Biochemist: The target is a bacterial cupin type-2 domain-containing protein: MDMDIKRNGSRPSQKGSQDWFTGTVRIDPLFQPQDPARAGAGQVTFEPGARTAWHTHPLGQTLIITAGLGWVQREGGPVEEVRPGDVVWFPPGLKHWHGASPTTAMTHIAVQESSGGKNVDWLEKVSDEQYRK

The starting design is a 93-residue minibinder: GREEFERMKRVVKEAFLLIMLQNFSNFLAAAADIRRKAKSPEEERRLIRAAAEKLRKILERNLKEFFEKLKKARTLKDLEEIKEYFQVQNNYG

Computed backbone of the complex, before any changes:
């Protein structure tokens, strides 16, 4: 077992899929689970108005906001604004979405655990009507 | 060598199969959520049919893209990059 340094530039960026995102989203992978460790992480950047679909995480999700102005919402709750330095915890099974505000891009690190190779269940997209509320 | 390359290729195919199974699991979660929230049997059937069609399109596209990438792979590094690409898409979108 040895220390590993993944240098910046060694992990190619990926575009967020239009299956699960609205608008323009960039994913910058950070690390994948390495058994027996279960945590993985990615850095995700949303252009203004871009957001995830509604989704759940079987073992929860932590967001660490690093830039810009973000919006998050749990099912049945209000849209909440988040700023750099904020940390958001979505407990297991809680239906939610997150993304950028209408005017300002947002970047966050997402940390989530995998169990049996699964760490997310994607649900329906967030419509423009839902997003504006 | 070649034997190691072919062995890794099988490992990558197996990893991809698990991702396709996770796509199906995702559809089941979506269907359960639709049943919880639908306001009528007609709405339920319509929304589940739409979700199933979305699953079909995702599986079809992913399968095509996977084998196109696999066909171009020449090194163990190429194979590892294919596996990581689909894992990242599966986990973060």
């Amino acid at each position: 077992m040895d220390m590993d340094i993944k240098r910046n530039g060694s992990r190619p960026s990926q575009k967020g899929s239009q299956d699960w995102f609205t608008g323009t989203v960039r994913i910058d992978p950070l690390f994948q689970p390495q058994d027996p460790a279960r945590a993985g992480a990615g850095q995700v950047t949303f252009e203004p108005g871009a957001r995830t679909a509604w989704h759940t995480h079987p073992l929860g999700q932590t967001l660490i906001i690093t830039a810009g102005l973000g919006w998050v919402q749990r099912e049945g709750g209000p849209v909440e604004e988040v700023r750099p330095g904020d940390v958001v915890w979505f407990p297991p099974g809680l239906k939610h979405w997150h993304g950028a505000s209408p005017t300002t891009a947002m970047t966050h690190i997402a940390v989530q655990e995998s169990s049996g190779g699964k760490n997310v269940d994607w649900l329906e997209k967030v419509s423009d009507e839902q997003y504006r509320k | 060598g070649r034997e190691e390359f072919e062995r890794m290729k099988r490992v990558v195919k197996e990893a991809f199969l698990l991702i396709m199974l996770q796509n199906f699991s995702n559809f089941l979660a979506a269907a359960a959520d639709i049943r919880r929230k639908a306001k009528s049997p007609e709405e339920e059937r319509r929304l589940i049919r739409a979700a199933a069609e979305k699953l079909r399109k995702i599986l079809e596209r992913n399968l095509k893209e996977f084998f196109e990438k696999l066909k171009k792979a020449r090194t163990l590094k190429d194979l590892e990059e294919i596996k990581e690409y689909f894992q990242v898409q599966n986990n973060y979108g």

How does it sit?

Structural biologist: Helix 1 runs along target K118 to L123 and makes salt bridges with target E75 and K95. Helix 2 meets target D19 and W20, while helix 3 and the tail reach target Q14, I27 and A41. Structures and binding effects alike are computed, not measured. Each variant is compared with the reference, the best design so far.

Biochemist: In what direction, if any, would I to K at position 58, Q to M at position 89 and Y to I at position 92 move binding?

Structural biologist: Sharply downward, by prediction. M89 cannot make glutamine's hydrogen bonds to target Q14 and K15, and I92 loses target A41 and Q112. K58 still packs on target D19 and W20, but binder K54 leaves them.

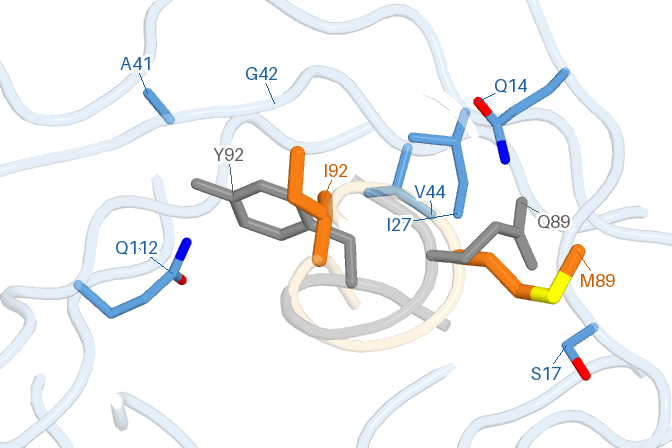
Y92I and Q89M near target Q14, I27 and A41, with old side chains gray, new ones orange and target residues blue. Only one of the repeated predictions is pictured each time, with dashes for its possible hydrogen bonds; the text goes by what most predictions agree on, which may be fewer bonds.

Biochemist: Are N to T at position 26, Y to L at position 92 and G to M at position 93 an upgrade?

Structural biologist: More of a predicted sidegrade. T26 hydrogen-bonds to target D121 instead of W122. The tail trades hydrogen bonds for hydrophobic packing, L92 on target P29 and A41, M93 on target W122.

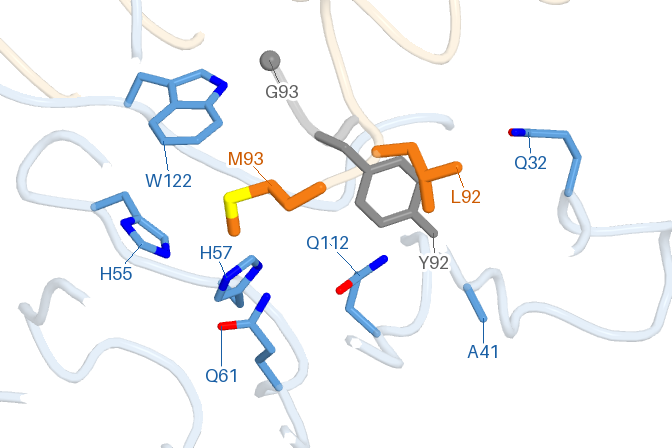
Y92L and G93M near target A41 and W122.

Biochemist: Do A to G at position 29, A to S at position 30 and Y to H at position 85 weaken or strengthen binding?

Structural biologist: They are expected to weaken it greatly. H85 still packs on target Q14, but G29 lacks the methyl that met target D121, and S30 makes no steady contact. Glycine may also loosen helix 1.

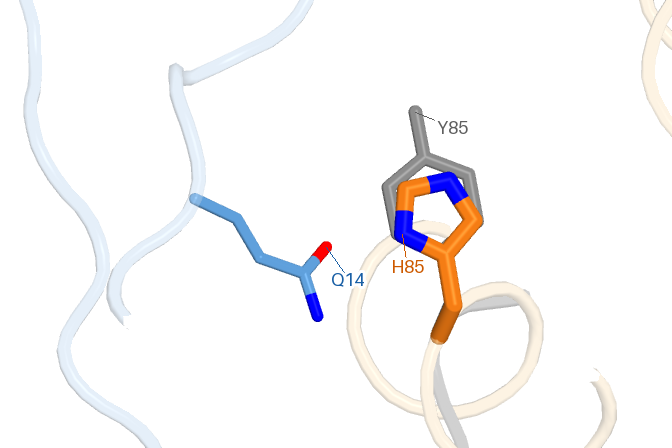
Y85H beside target Q14.

Biochemist: Which way does binding go with K to F at position 37, K to I at position 54 and G to P at position 93?

Structural biologist: Far downward in the prediction, with no reliable placement to inspect. Hydrophobic side chains cannot reproduce the lysines' polar bonds to target E75 and D19, and proline restricts the tail.

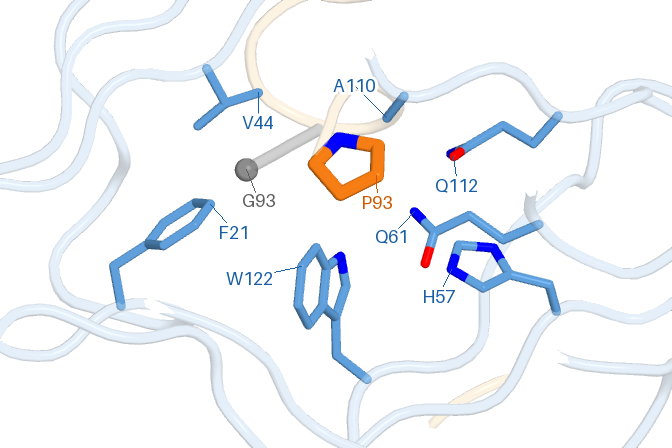
G93P laid onto the earlier design's pose, near target F21 and W122.

Biochemist: Is it an upgrade to make D to E at position 33, K to V at position 54 and Q to K at position 89?

Structural biologist: No, a large predicted downgrade. The longer E33 keeps the salt bridge to target K95, but binder R36 loses target E75. V54 leaves target D19 and W20, and K89 forfeits glutamine's hydrogen bonds.

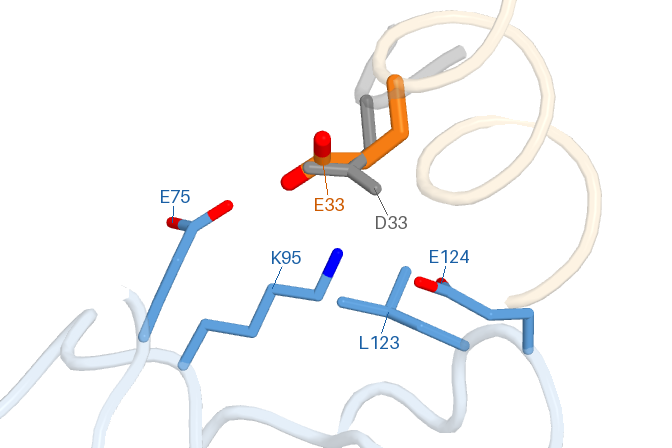
D33E among target E75, K95 and L123.

Biochemist: Do L to A at position 63, Q to Y at position 87 and Y to M at position 92 weaken or strengthen binding?

Structural biologist: They strengthen predicted binding, and this becomes the reference. Y87 on helix 3 packs on target Q32 and hydrogen-bonds to target N119. Flexible M92 fits against hydrophobic target I27, P29 and A41. A63 makes no steady contact, and no substitution can be credited alone.

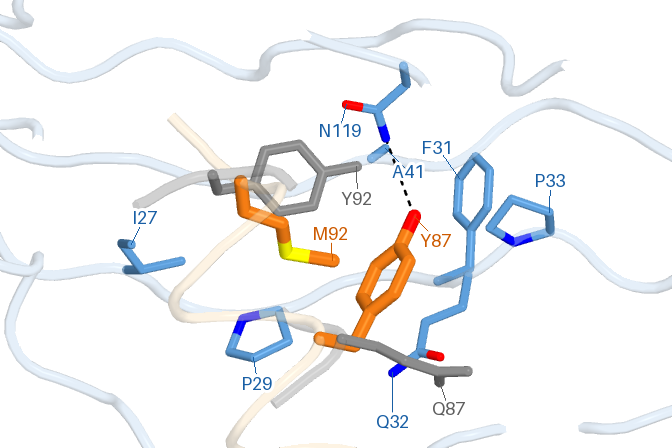
Y92M and Q87Y near target I27, P29, Q32 and N119.

Biochemist: Where would R to V at position 36, K to Y at position 37 and G to K at position 93 move binding?

Structural biologist: Steeply downward, as modelled. Both helix 1 salt bridges to target E75 disappear. K93 gains contacts around target H57 and W122, but may pay for burying a charge.

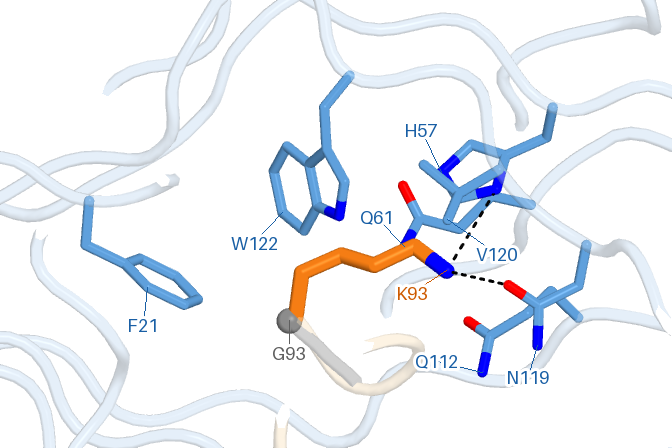
G93K near target F21, H57 and W122.

Biochemist: Are N to D at position 23, N to R at position 26 and D to N at position 33 an upgrade?

Structural biologist: No, a large computed downgrade. Bulky R26 loses the hydrogen bond to target W122's backbone, and neutral N33 loses target K95, apparently loosening helix 1. Position 23 only grazes target W20 either way.

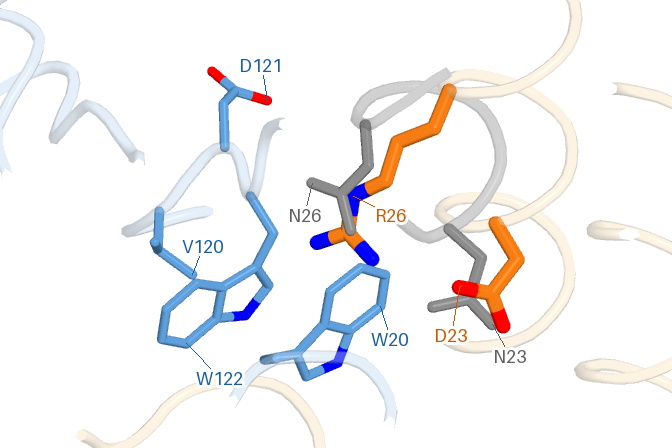
N26R and N23D near target W20 and W122.

Biochemist: Do S to D at position 25, N to M at position 91 and M to Y at position 92 weaken or strengthen binding?

Structural biologist: Neither; the prediction is steady. D25 turns a hydrogen bond with target K118 into a salt bridge, and Y92 hydrogen-bonds to the backbone of target F31 and A41. M91 loses packing on target N119, perhaps offsetting that.

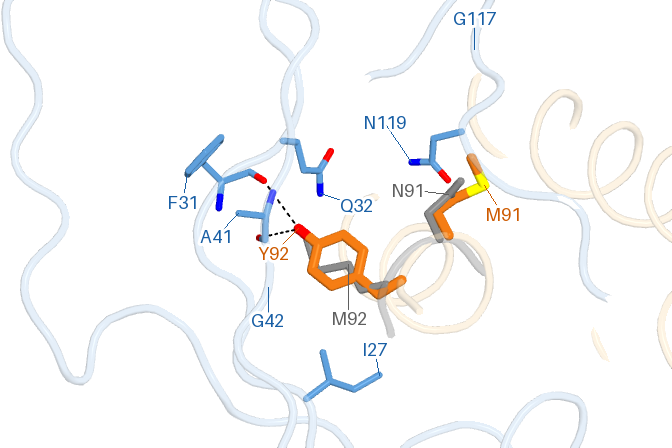
M92Y and N91M near target F31, A41 and N119.

Biochemist: In what direction would Y to Q at position 87, Q to R at position 89 and N to L at position 90 move binding?

Structural biologist: None; predicted binding stays put. Helix 3 sheds hydrogen bonds to target Q14, N119 and W122, while R89 packs on target S17. New backbone bonds from binder N91 and G93 may compensate.

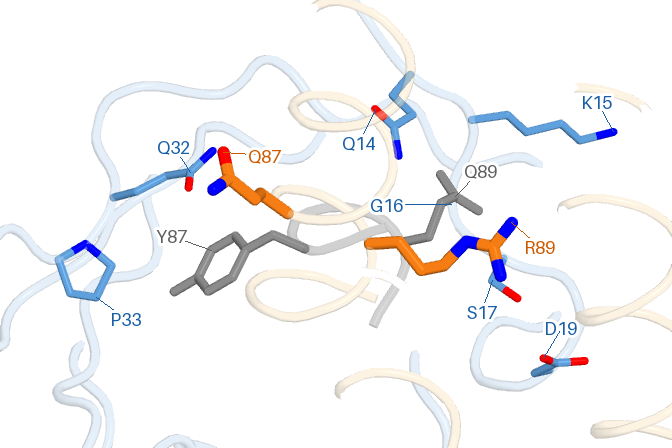
Q89R and Y87Q near target Q14, S17 and Q32.

Biochemist: Are N to D at position 26, D to E at position 33 and N to I at position 90 an upgrade?

Structural biologist: No, a large downgrade is predicted. D26 still holds target W122 but puts negative charge beside target D121, probably causing repulsion. E33 keeps target K95, while I90 loses the backbone bond to target W122.

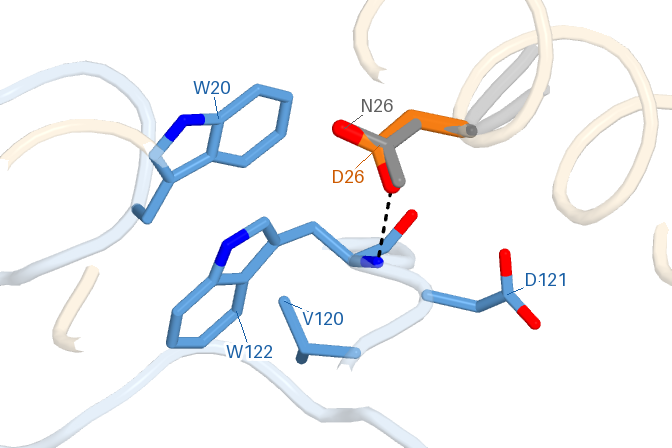
N26D beside target D121 and W122.

Biochemist: Do N to D at position 23, A to V at position 29 and Q to N at position 89 weaken or strengthen binding?

Structural biologist: They weaken it in the prediction. The shorter N89 no longer bonds to target Q14 and K15. V29 still packs on target D121, but its bulk may shift helix 1, where binder R36 loses target E75. D23 remains peripheral.

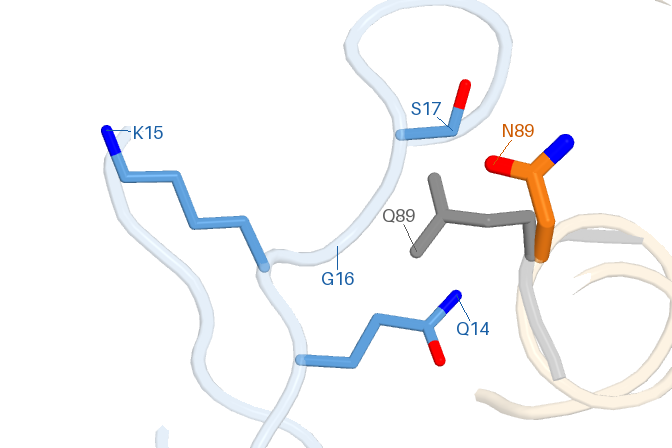
Q89N near target Q14 and K15.

Biochemist: Which way would K to E at position 37, I to L at position 58 and E to S at position 84 move binding?

Structural biologist: Neither way, as computed. E37 turns a salt bridge with target E75 into a like-charge approach, so that bridge looks dispensable. L58 retains target W20 and S84 stays marginal. New helix 1 contacts around target G117 may compensate.

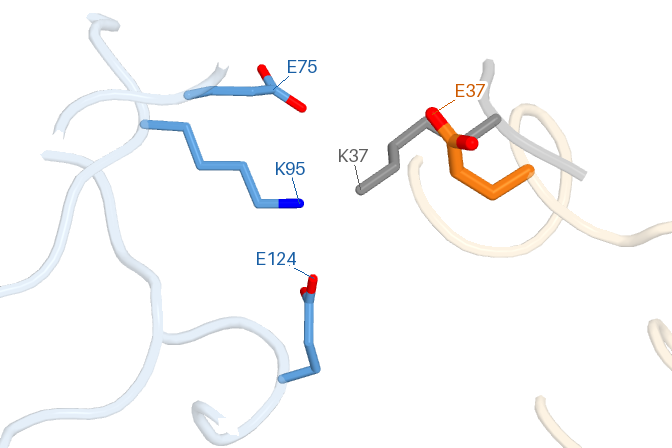
K37E near target E75 and K95.

Biochemist: Are Q to N at position 22, S to H at position 25 and N to Y at position 62 an upgrade?

Structural biologist: Yes, a predicted upgrade, and all three enter the reference. N22 hydrogen-bonds to target G117 and K118, where glutamine only brushed target V120. H25 packs on target K118 and hydrogen-bonds to target D121. Y62 skims the surface, so helix 1 is the likelier source.

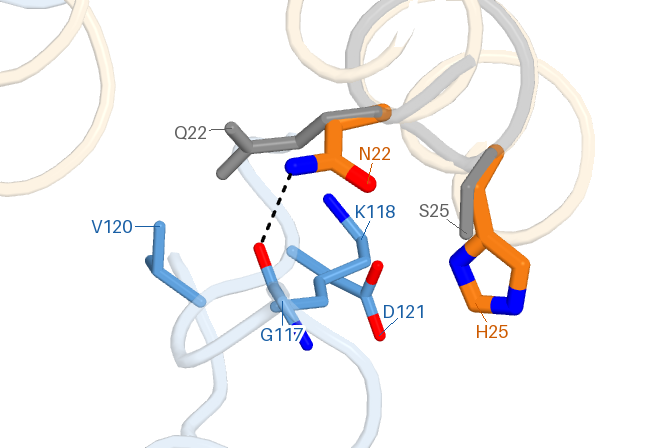
Q22N and S25H near target G117, K118 and D121.

Biochemist: Do N to E at position 22, Y to L at position 85 and Y to S at position 87 weaken or strengthen binding?

Structural biologist: They weaken modelled binding greatly. The longer, charged E22 loses the bonds to target G117 and K118. Without their rings, positions 85 and 87 no longer reach target Q14 and Q32.

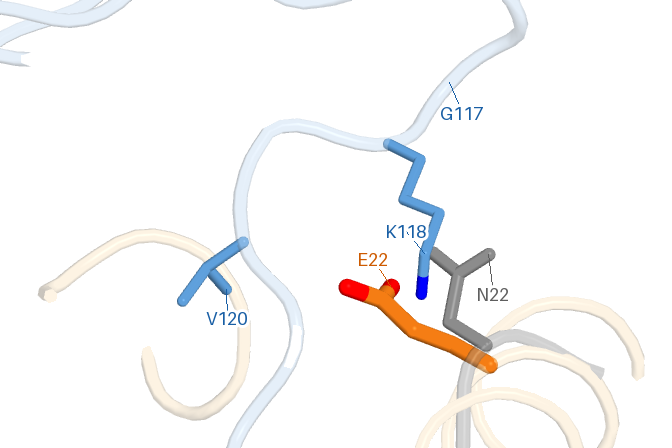
N22E near target G117 and K118.

Biochemist: Where would D to N at position 33, R to E at position 61 and E to D at position 84 move binding?

Structural biologist: Downward, by prediction. N33 reduces the salt bridge with target K95 to a hydrogen bond, and E61 on helix 2 loses the bridge to target D19. D84's new bond to target Q32 apparently cannot cover that.

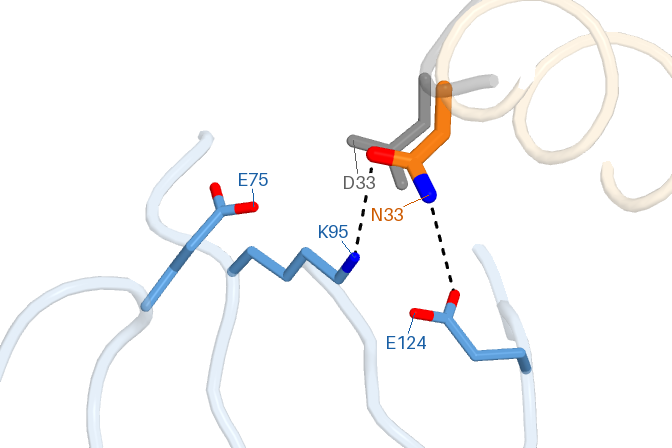
D33N near target E75 and K95.

Biochemist: Are L to I at position 18, N to S at position 90 and N to Q at position 91 an upgrade?

Structural biologist: A predicted sidegrade. I18 eases off target G117, but S90 and Q91 keep their bonds to target W122 and N119. Those use the binder's backbone, which may explain the tolerance.

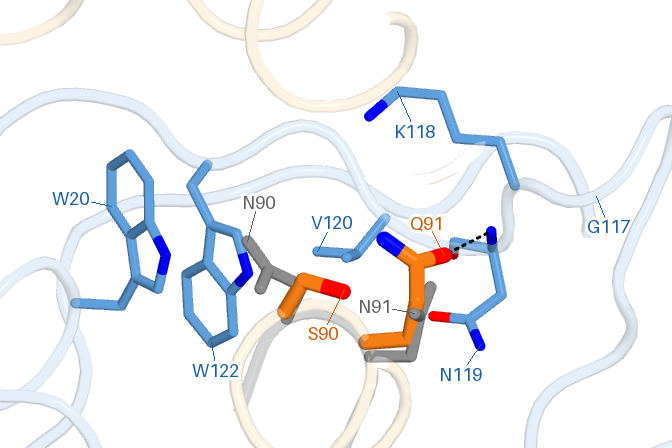
N91Q and N90S near target N119 and W122.

Biochemist: Do D to Q at position 33, K to R at position 54 and V to A at position 88 weaken or strengthen binding?

Structural biologist: They are predicted to weaken it greatly, and the placement is too uncertain to show why. Q33 lacks the charge that paired with target K95, R54 is bulkier beside target D19, and A88 offers less to target I27 and P29.

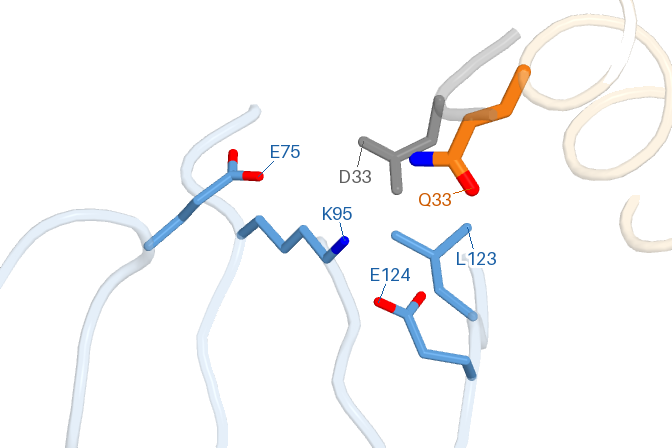
D33Q near target E75, K95 and L123.

Biochemist: Which design is best overall?

Structural biologist: The one carrying N22, H25, Y62, A63, Y87 and M92, with stronger predicted binding than the start: GREEFERMKRVVKEAFLLIMLNNFHNFLAAAADIRRKAKSPEEERRLIRAAAEKLRKILERYAKEFFEKLKKARTLKDLEEIKEYFYVQNNMG

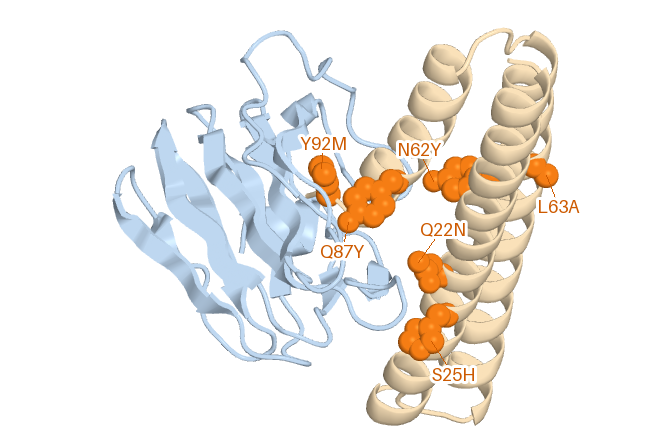
The final complex, target pale blue and binder pale orange, with side chains that differ from the start as orange spheres.

Biochemist: What does this target want from a binder?

Structural biologist: Substitutions came in groups, so individual roles are inferred. On helix 1, the predictions favor neutral hydrogen-bonding residues at 22, 25 and 26 against target G117 to W122, alanine at 29, aspartate at 33 for target K95, and arginine at 36 for target E75. On helix 2, they favor K54 and R61 facing target D19, with a hydrophobic residue at 58 on target W20. Beyond that, they favor Y85, and V88 with methionine or tyrosine at 92 against target I27 and P29. Positions 90 and 91 allow some variety. They disfavor charge at 22 or 26, aromatics at 37, proline or lysine at 93, and every replacement tried at 29, 33, 54 and 85.